A tyrosine on one helix, with a lysine beside it, is a landmark of this site on a TrmB family transcriptional regulator from Archaeoglobi. The binder is an antibody Fv. Every structure and outcome described here is computed rather than measured.

Target sequence: MMSIKQMAKTMDCKSFLQCFFGLNSEDVRVYEALSMGFERIEDISKFVGKKENSVYKSLQKLMISGLAYREKKVIEGGGYYFVYKPTPKSEIAREIENVLNELCEKVKSLMRDFLDSGPRLQGLRNLQ

Starting binder: VH: QVQLVQSGAEVAKPGTSVKLSCKASGYFLLSPEIQWVKQRPGQGLEWIGTIQRKNGDTGYAQKFQGKATLTADKSSKTVYMHLSSLASEDSAVYYCARFGGGFSLSKPYWGQGTSVTVSS VL: DIVMTQSHLSMSTSLGDPVSITCKASQDVDKLLAWYQQKPGQSPRRLIYSASNRDIGVPDRFTGSGAGTDFTFTISSVQAEDLAVYYCQQLLDFPATFGGGTKLEIK

Numbering is sequential along each chain. Binder residues are marked heavy or light, and unmarked residues belong to the target. At the outset, light D93 hydrogen-bonds to that tyrosine, Y56, while heavy F103 rests against F20 and F21. Each mutant adds one substitution to the running best.

## Heavy L29D

Does heavy L29D make the binder less effective in the prediction? Yes, less effective, and it is dropped. The CDR-H1 leucine only grazes E91, R94 and E95, and the mutant cannot be placed reliably on the target. Two nearby glutamates may repel the aspartate.

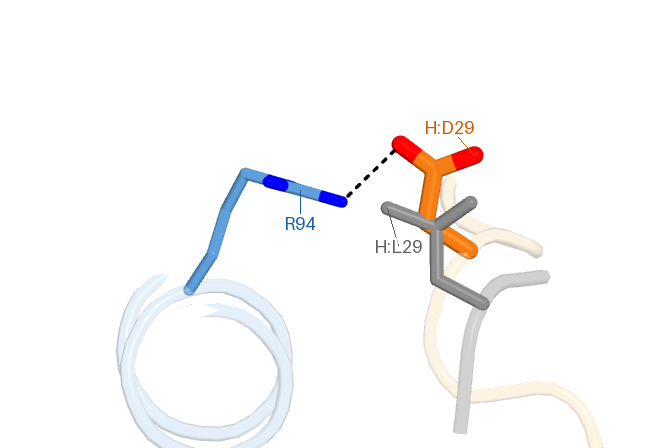
Heavy L29D near R94, with the old side chain gray, the new one orange and target residues blue. Only one of the repeated predictions is pictured each time, with dashes for its possible hydrogen bonds; only those that persist from model to model count as bonds in the text.

## Heavy K54I

True or false: heavy K54I costs the binder some predicted binding. False; it gains binding and becomes the running best. This CDR-H2 position trades a salt bridge with E91 for nonpolar contact with Y69 and P88, surfaces that likely suit isoleucine. Heavy L30 leaves I92 and E95, but heavy S31 reaches T87, heavy N55 hydrogen-bonds to the R70 backbone, and heavy R98 pairs with E95.

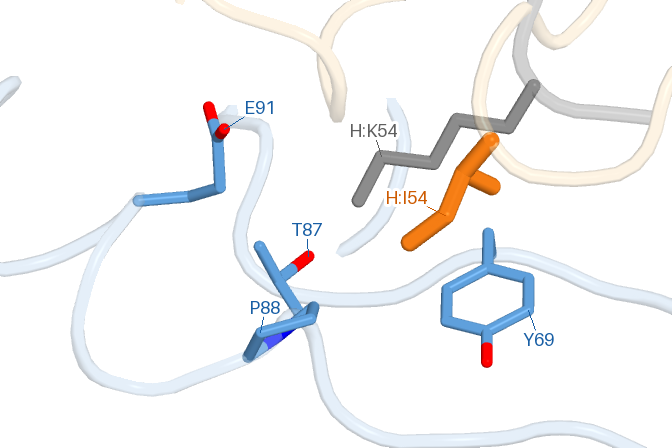
Heavy K54I with Y69, T87, P88 and E91.

## Heavy I54T

Is the heavy I54T mutant expected to hold on as well as the running best? No, far less well, so isoleucine stays. No dependable binding arrangement emerges. Threonine is branched like isoleucine but smaller and more polar, and probably covers Y69 and P88 poorly.

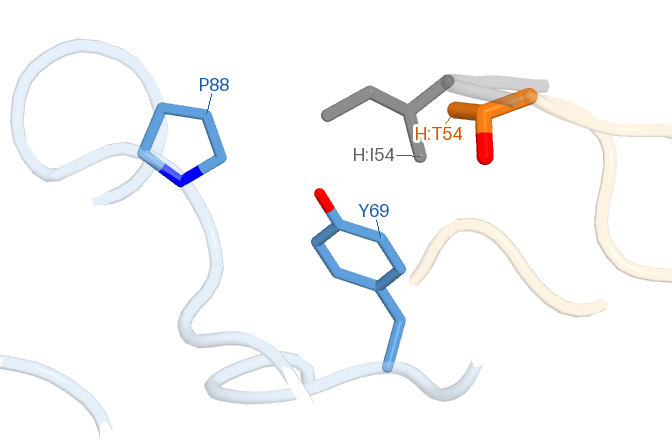
Heavy I54T beside Y69 and P88.

## Light D28R

Does light D28R impair modelled binding? Yes, severely, and it is discarded. The CDR-L1 aspartate forms a salt bridge with K57, whereas the mutant's placement is uncertain. Reversing the charge presumably turns attraction into repulsion.

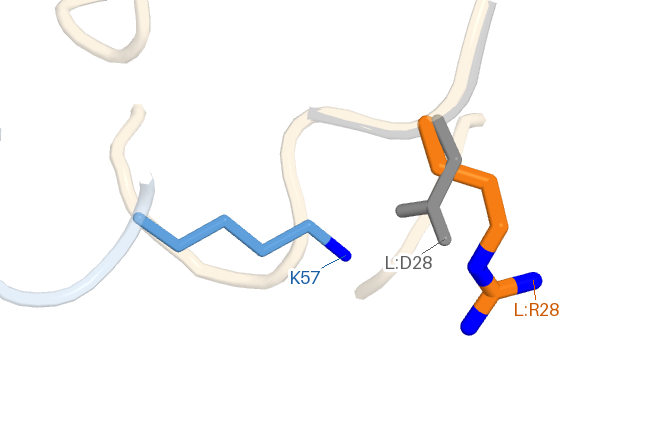
Light D28R near K57, with the mutant laid onto the earlier design's pose.

## Light D93N

With light D93N, is the binder predicted to become less sticky? No, about equally sticky, and the running best stands. Asparagine at this CDR-L3 position keeps the hydrogen bond to Y56 and also leans against it, while heavy Y27 gains contact with R94. The bond apparently needs a polar partner but no charge.

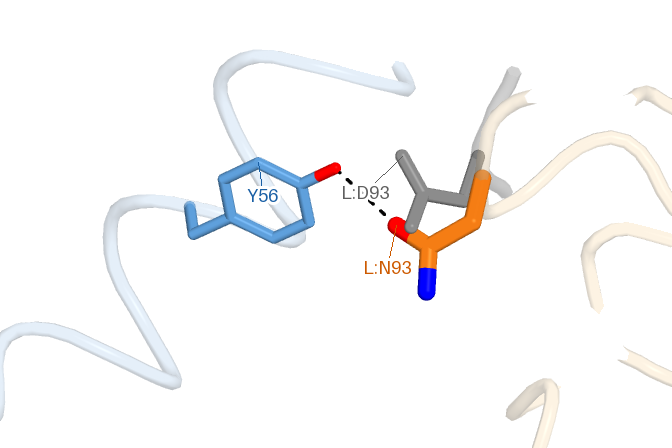
Light D93N beside Y56.

## Light L32F

Is the light L32F mutant a tighter or a looser predicted binder than the running best? Tighter, and it is carried forward. The CDR-L1 leucine touches K61 alone, while phenylalanine spans K57, Q60 and K61. Their side chains have hydrocarbon stretches that plausibly make a bed for the ring. The backbones of light L91 and light L92 gain hydrogen bonds to Q60 and Y56 respectively, though heavy Q52 loses its bond to the R70 backbone.

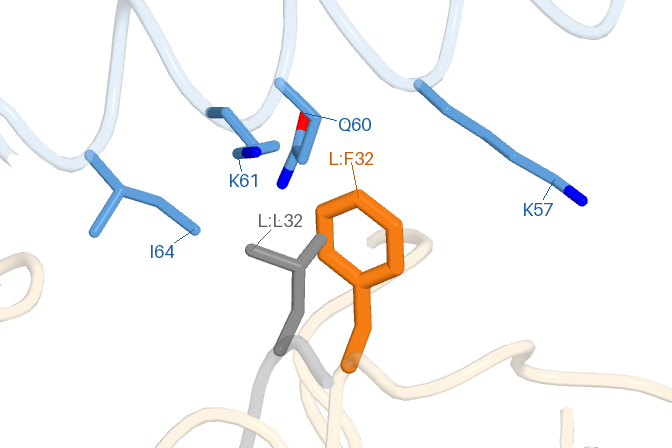
Light L32F with K57, Q60, K61 and I64.

## Heavy L105F

Does heavy L105F render the modelled binder less effective? Yes, less effective, so leucine stays. Both side chains at this CDR-H3 position lie against F20 and V99. Heavy R53 gains a salt bridge with E91, but heavy L30 loses contact with E91 and light L91 loses its bond to Q60. The extra bulk may shift the binder, though these contacts give no clear explanation.

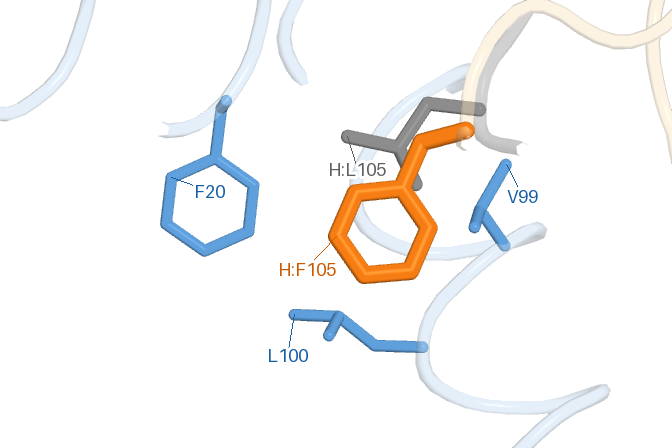
Heavy L105F with F20, V99 and L100.

## Light F94E

True or false: light F94E is expected to sacrifice some binding. False; binding increases, giving a new running best. The CDR-L3 phenylalanine only brushes Q60 and R70, whereas glutamate forms a salt bridge with R70, probably a better use of the position. Heavy Q52 exchanges its Y69 contact for a hydrogen bond to the R70 backbone, and heavy S104 meets F21. Light L91 loses its bond to Q60.

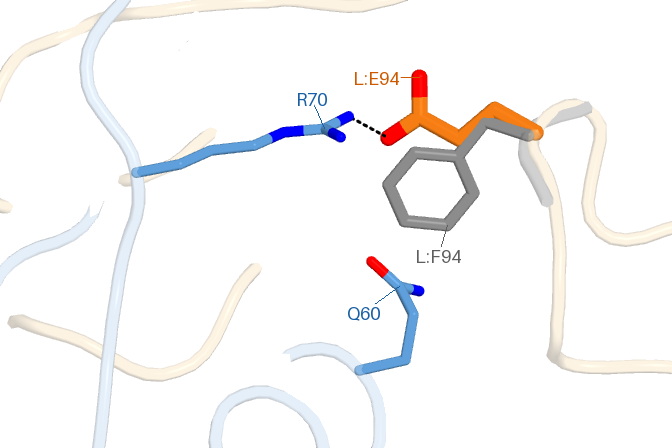
Light F94E near Q60 and R70.

## Heavy D57P

Does the heavy D57P mutant hold on as well as before in the prediction? No, much less well, and it is set aside. The CDR-H2 aspartate hydrogen-bonds to the K72 backbone, while proline makes no lasting target contact and may distort the loop. Heavy I54 leaves P88 and heavy N55 loses its bond to R70. New contacts with Y69 and E71 apparently do not compensate.

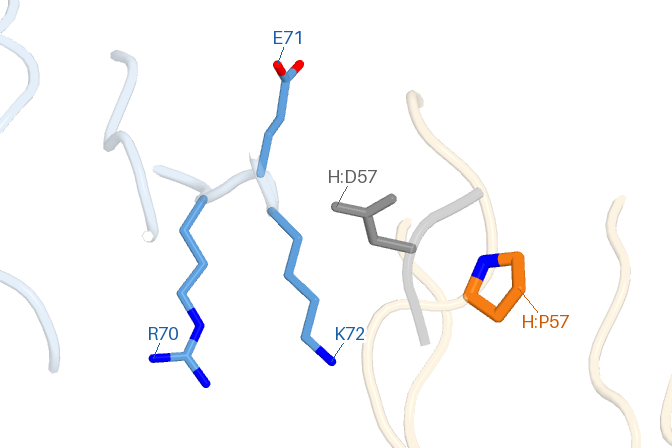
Heavy D57P with R70, E71 and K72.

## Heavy E33Q

Does heavy E33Q impair computed binding? No, it improves binding and joins the running best. This CDR-H1 position hardly meets the target, skimming M63 as glutamate and R70 as glutamine. The benefit may be indirect: heavy D57 gains a salt bridge with R70, and heavy Q52 returns to Y69. Removing a charge might help these neighbors settle.

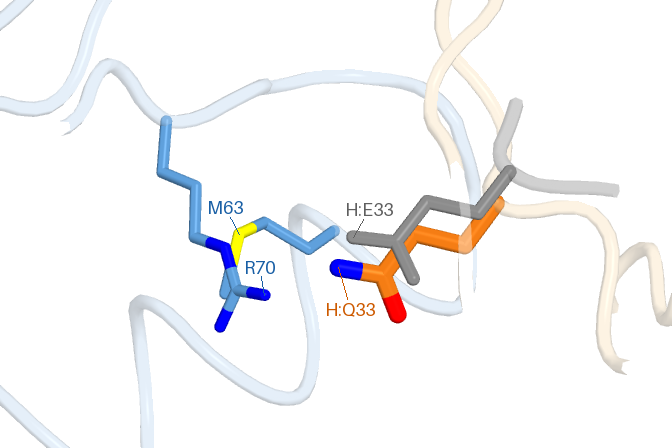
Heavy E33Q near M63 and R70.

## Heavy L105F

Now that light E94 and heavy Q33 are present, does heavy L105F make the binder less sticky in the prediction? No, about equally sticky, and leucine remains. Here leucine only grazes V99 and L103, while phenylalanine settles against F20 and V99. Given the earlier loss, the ring's effect seems to depend on the surrounding design, but it helps in neither setting.

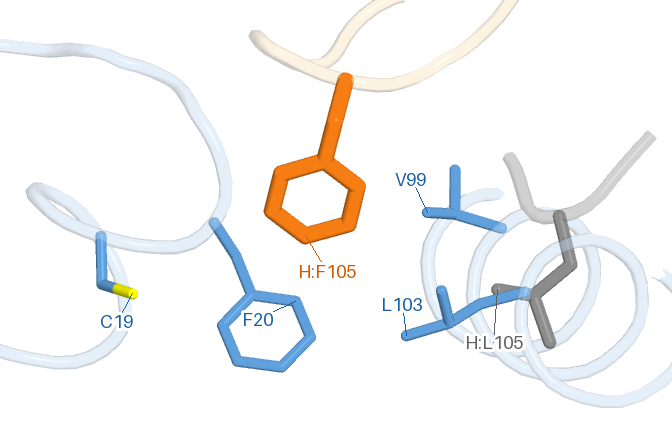
Heavy L105F with C19, F20, V99 and L103, with the old binder laid onto the new pose.

## Light L92A

Relative to the running best, is the light L92A mutant predicted to be tighter or looser? Looser, so it is dropped. The CDR-L3 leucine lies against Y56 and hydrogen-bonds to it through its backbone. Alanine loses both interactions and touches K57 instead. Light D30 also loses its salt bridge with K57, although the light D28 backbone gains a bond there. Leucine's bulk probably keeps the loop in position.

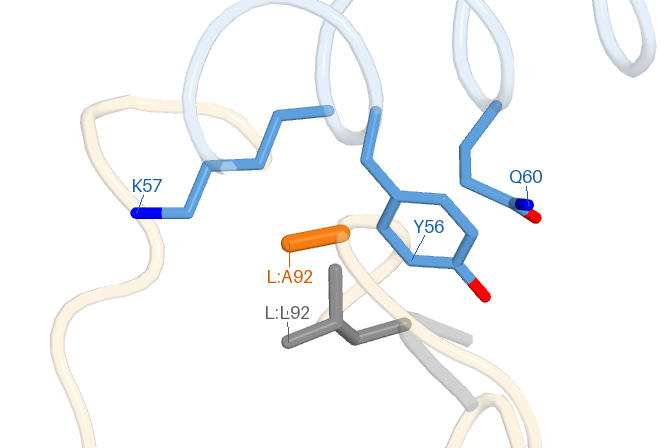
Light L92A with Y56, K57 and Q60.

## Heavy F99L

Is heavy F99L expected to make the binder less effective? No; it is about equally effective and is not adopted. Both side chains at this CDR-H3 position make only glancing contact with I64, which may explain the tolerance. Heavy S106 gains contact with S65, to no evident benefit.

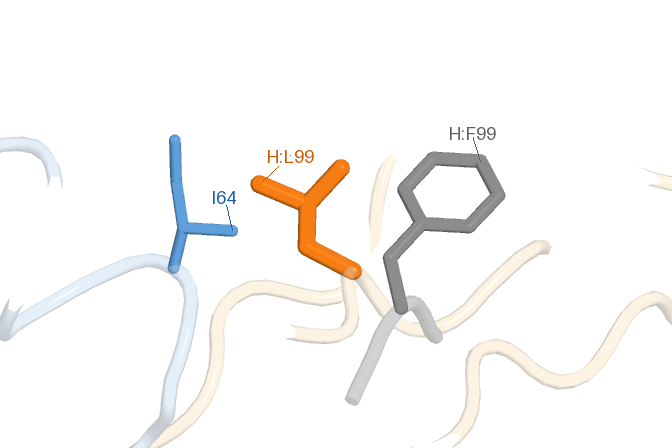
Heavy F99L near I64.

## Heavy F103I

True or false: heavy F103I gives up some modelled binding. False; binding is roughly retained, and the running best is unchanged. Phenylalanine at this CDR-H3 position rests on F20, whereas isoleucine rests on F21, and heavy Y27 loses contact with N98. This nonpolar patch seems to accept either hydrophobic shape.

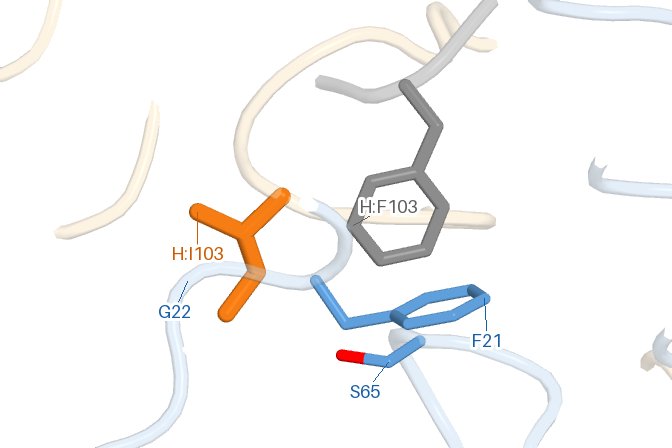
Heavy F103I with F21, G22 and S65, with the old binder laid onto the new pose.

## Light L92N

Is the light L92N mutant predicted to hold on as well as the running best? No, far less well, and leucine stays. No trustworthy complex emerges. Asparagine is near leucine's size but polar, so together with the alanine mutant it suggests that Y56 favors a neighbor both bulky and hydrophobic.

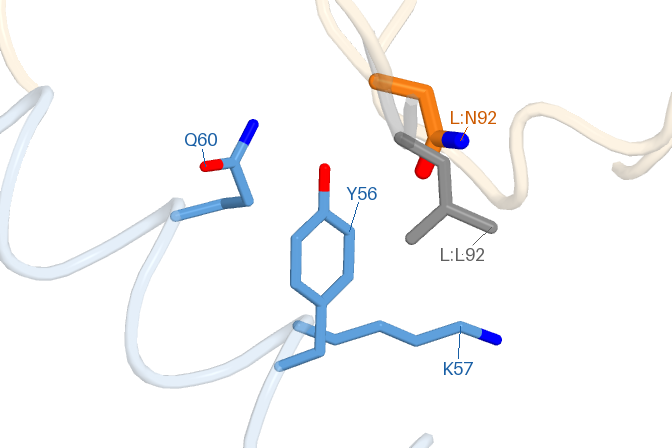
Light L92N with Y56, K57 and Q60.

## Light F32R

Does light F32R impair predicted binding? Yes, greatly, so phenylalanine is kept. Arginine still touches K57 and K61 and adds a hydrogen bond to the K57 backbone, but it loses Q60 and brings positive charge close to K61. Light D30 also loses its salt bridge with K57. Repulsion among these charges likely outweighs the new bond.

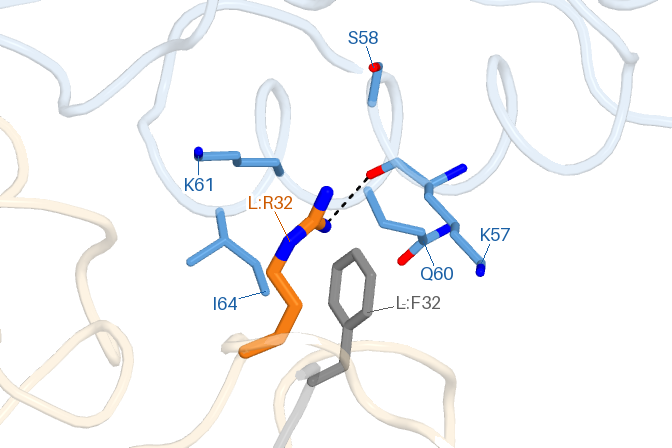
Light F32R with K57, S58, Q60, K61 and I64.

## The resulting design

The overall best carries heavy E33Q+K54I and light L32F+F94E. It is predicted to bind far better than the starting design, and its interface is modelled with confidence.

Final binder: VH: QVQLVQSGAEVAKPGTSVKLSCKASGYFLLSPQIQWVKQRPGQGLEWIGTIQRINGDTGYAQKFQGKATLTADKSSKTVYMHLSSLASEDSAVYYCARFGGGFSLSKPYWGQGTSVTVSS VL: DIVMTQSHLSMSTSLGDPVSITCKASQDVDKFLAWYQQKPGQSPRRLIYSASNRDIGVPDRFTGSGAGTDFTFTISSVQAEDLAVYYCQQLLDEPATFGGGTKLEIK

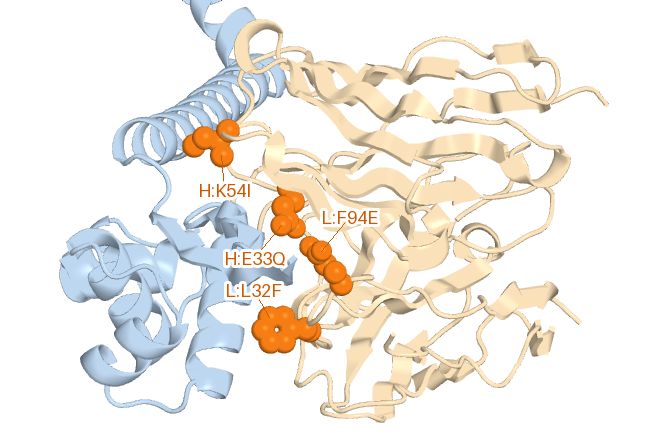
The final complex, with the target pale blue, the binder pale orange and side chains that differ from the start as orange spheres.

## What this target wants

Along the Y56 helix, the predictions favor a bulky hydrophobe at light 92, a hydrogen-bonding aspartate or asparagine at light 93, and an aromatic ring at light 32 across K57, Q60 and K61. Acidic side chains suit the area around K57, as at light 28 and light 30.

Along the Y69 strand, they favor isoleucine at heavy 54 against Y69 and P88, with acids at light 94 and heavy 57 pairing with R70. Heavy Q52, heavy N55 and heavy D57 hydrogen-bond to the strand's backbone, and neutral glutamine is preferred to glutamate at heavy 33. Nearby, heavy L29, heavy L30 and heavy S31 gather around E91. CDR-H3 tolerates hydrophobic exchanges at heavy 99 and heavy 103, but gains nothing from a ring at heavy 105.

The predictions argue against positive charge near K57 and K61, aspartate at heavy 29, proline at heavy 57, threonine at heavy 54, and a small or polar side chain at light 92.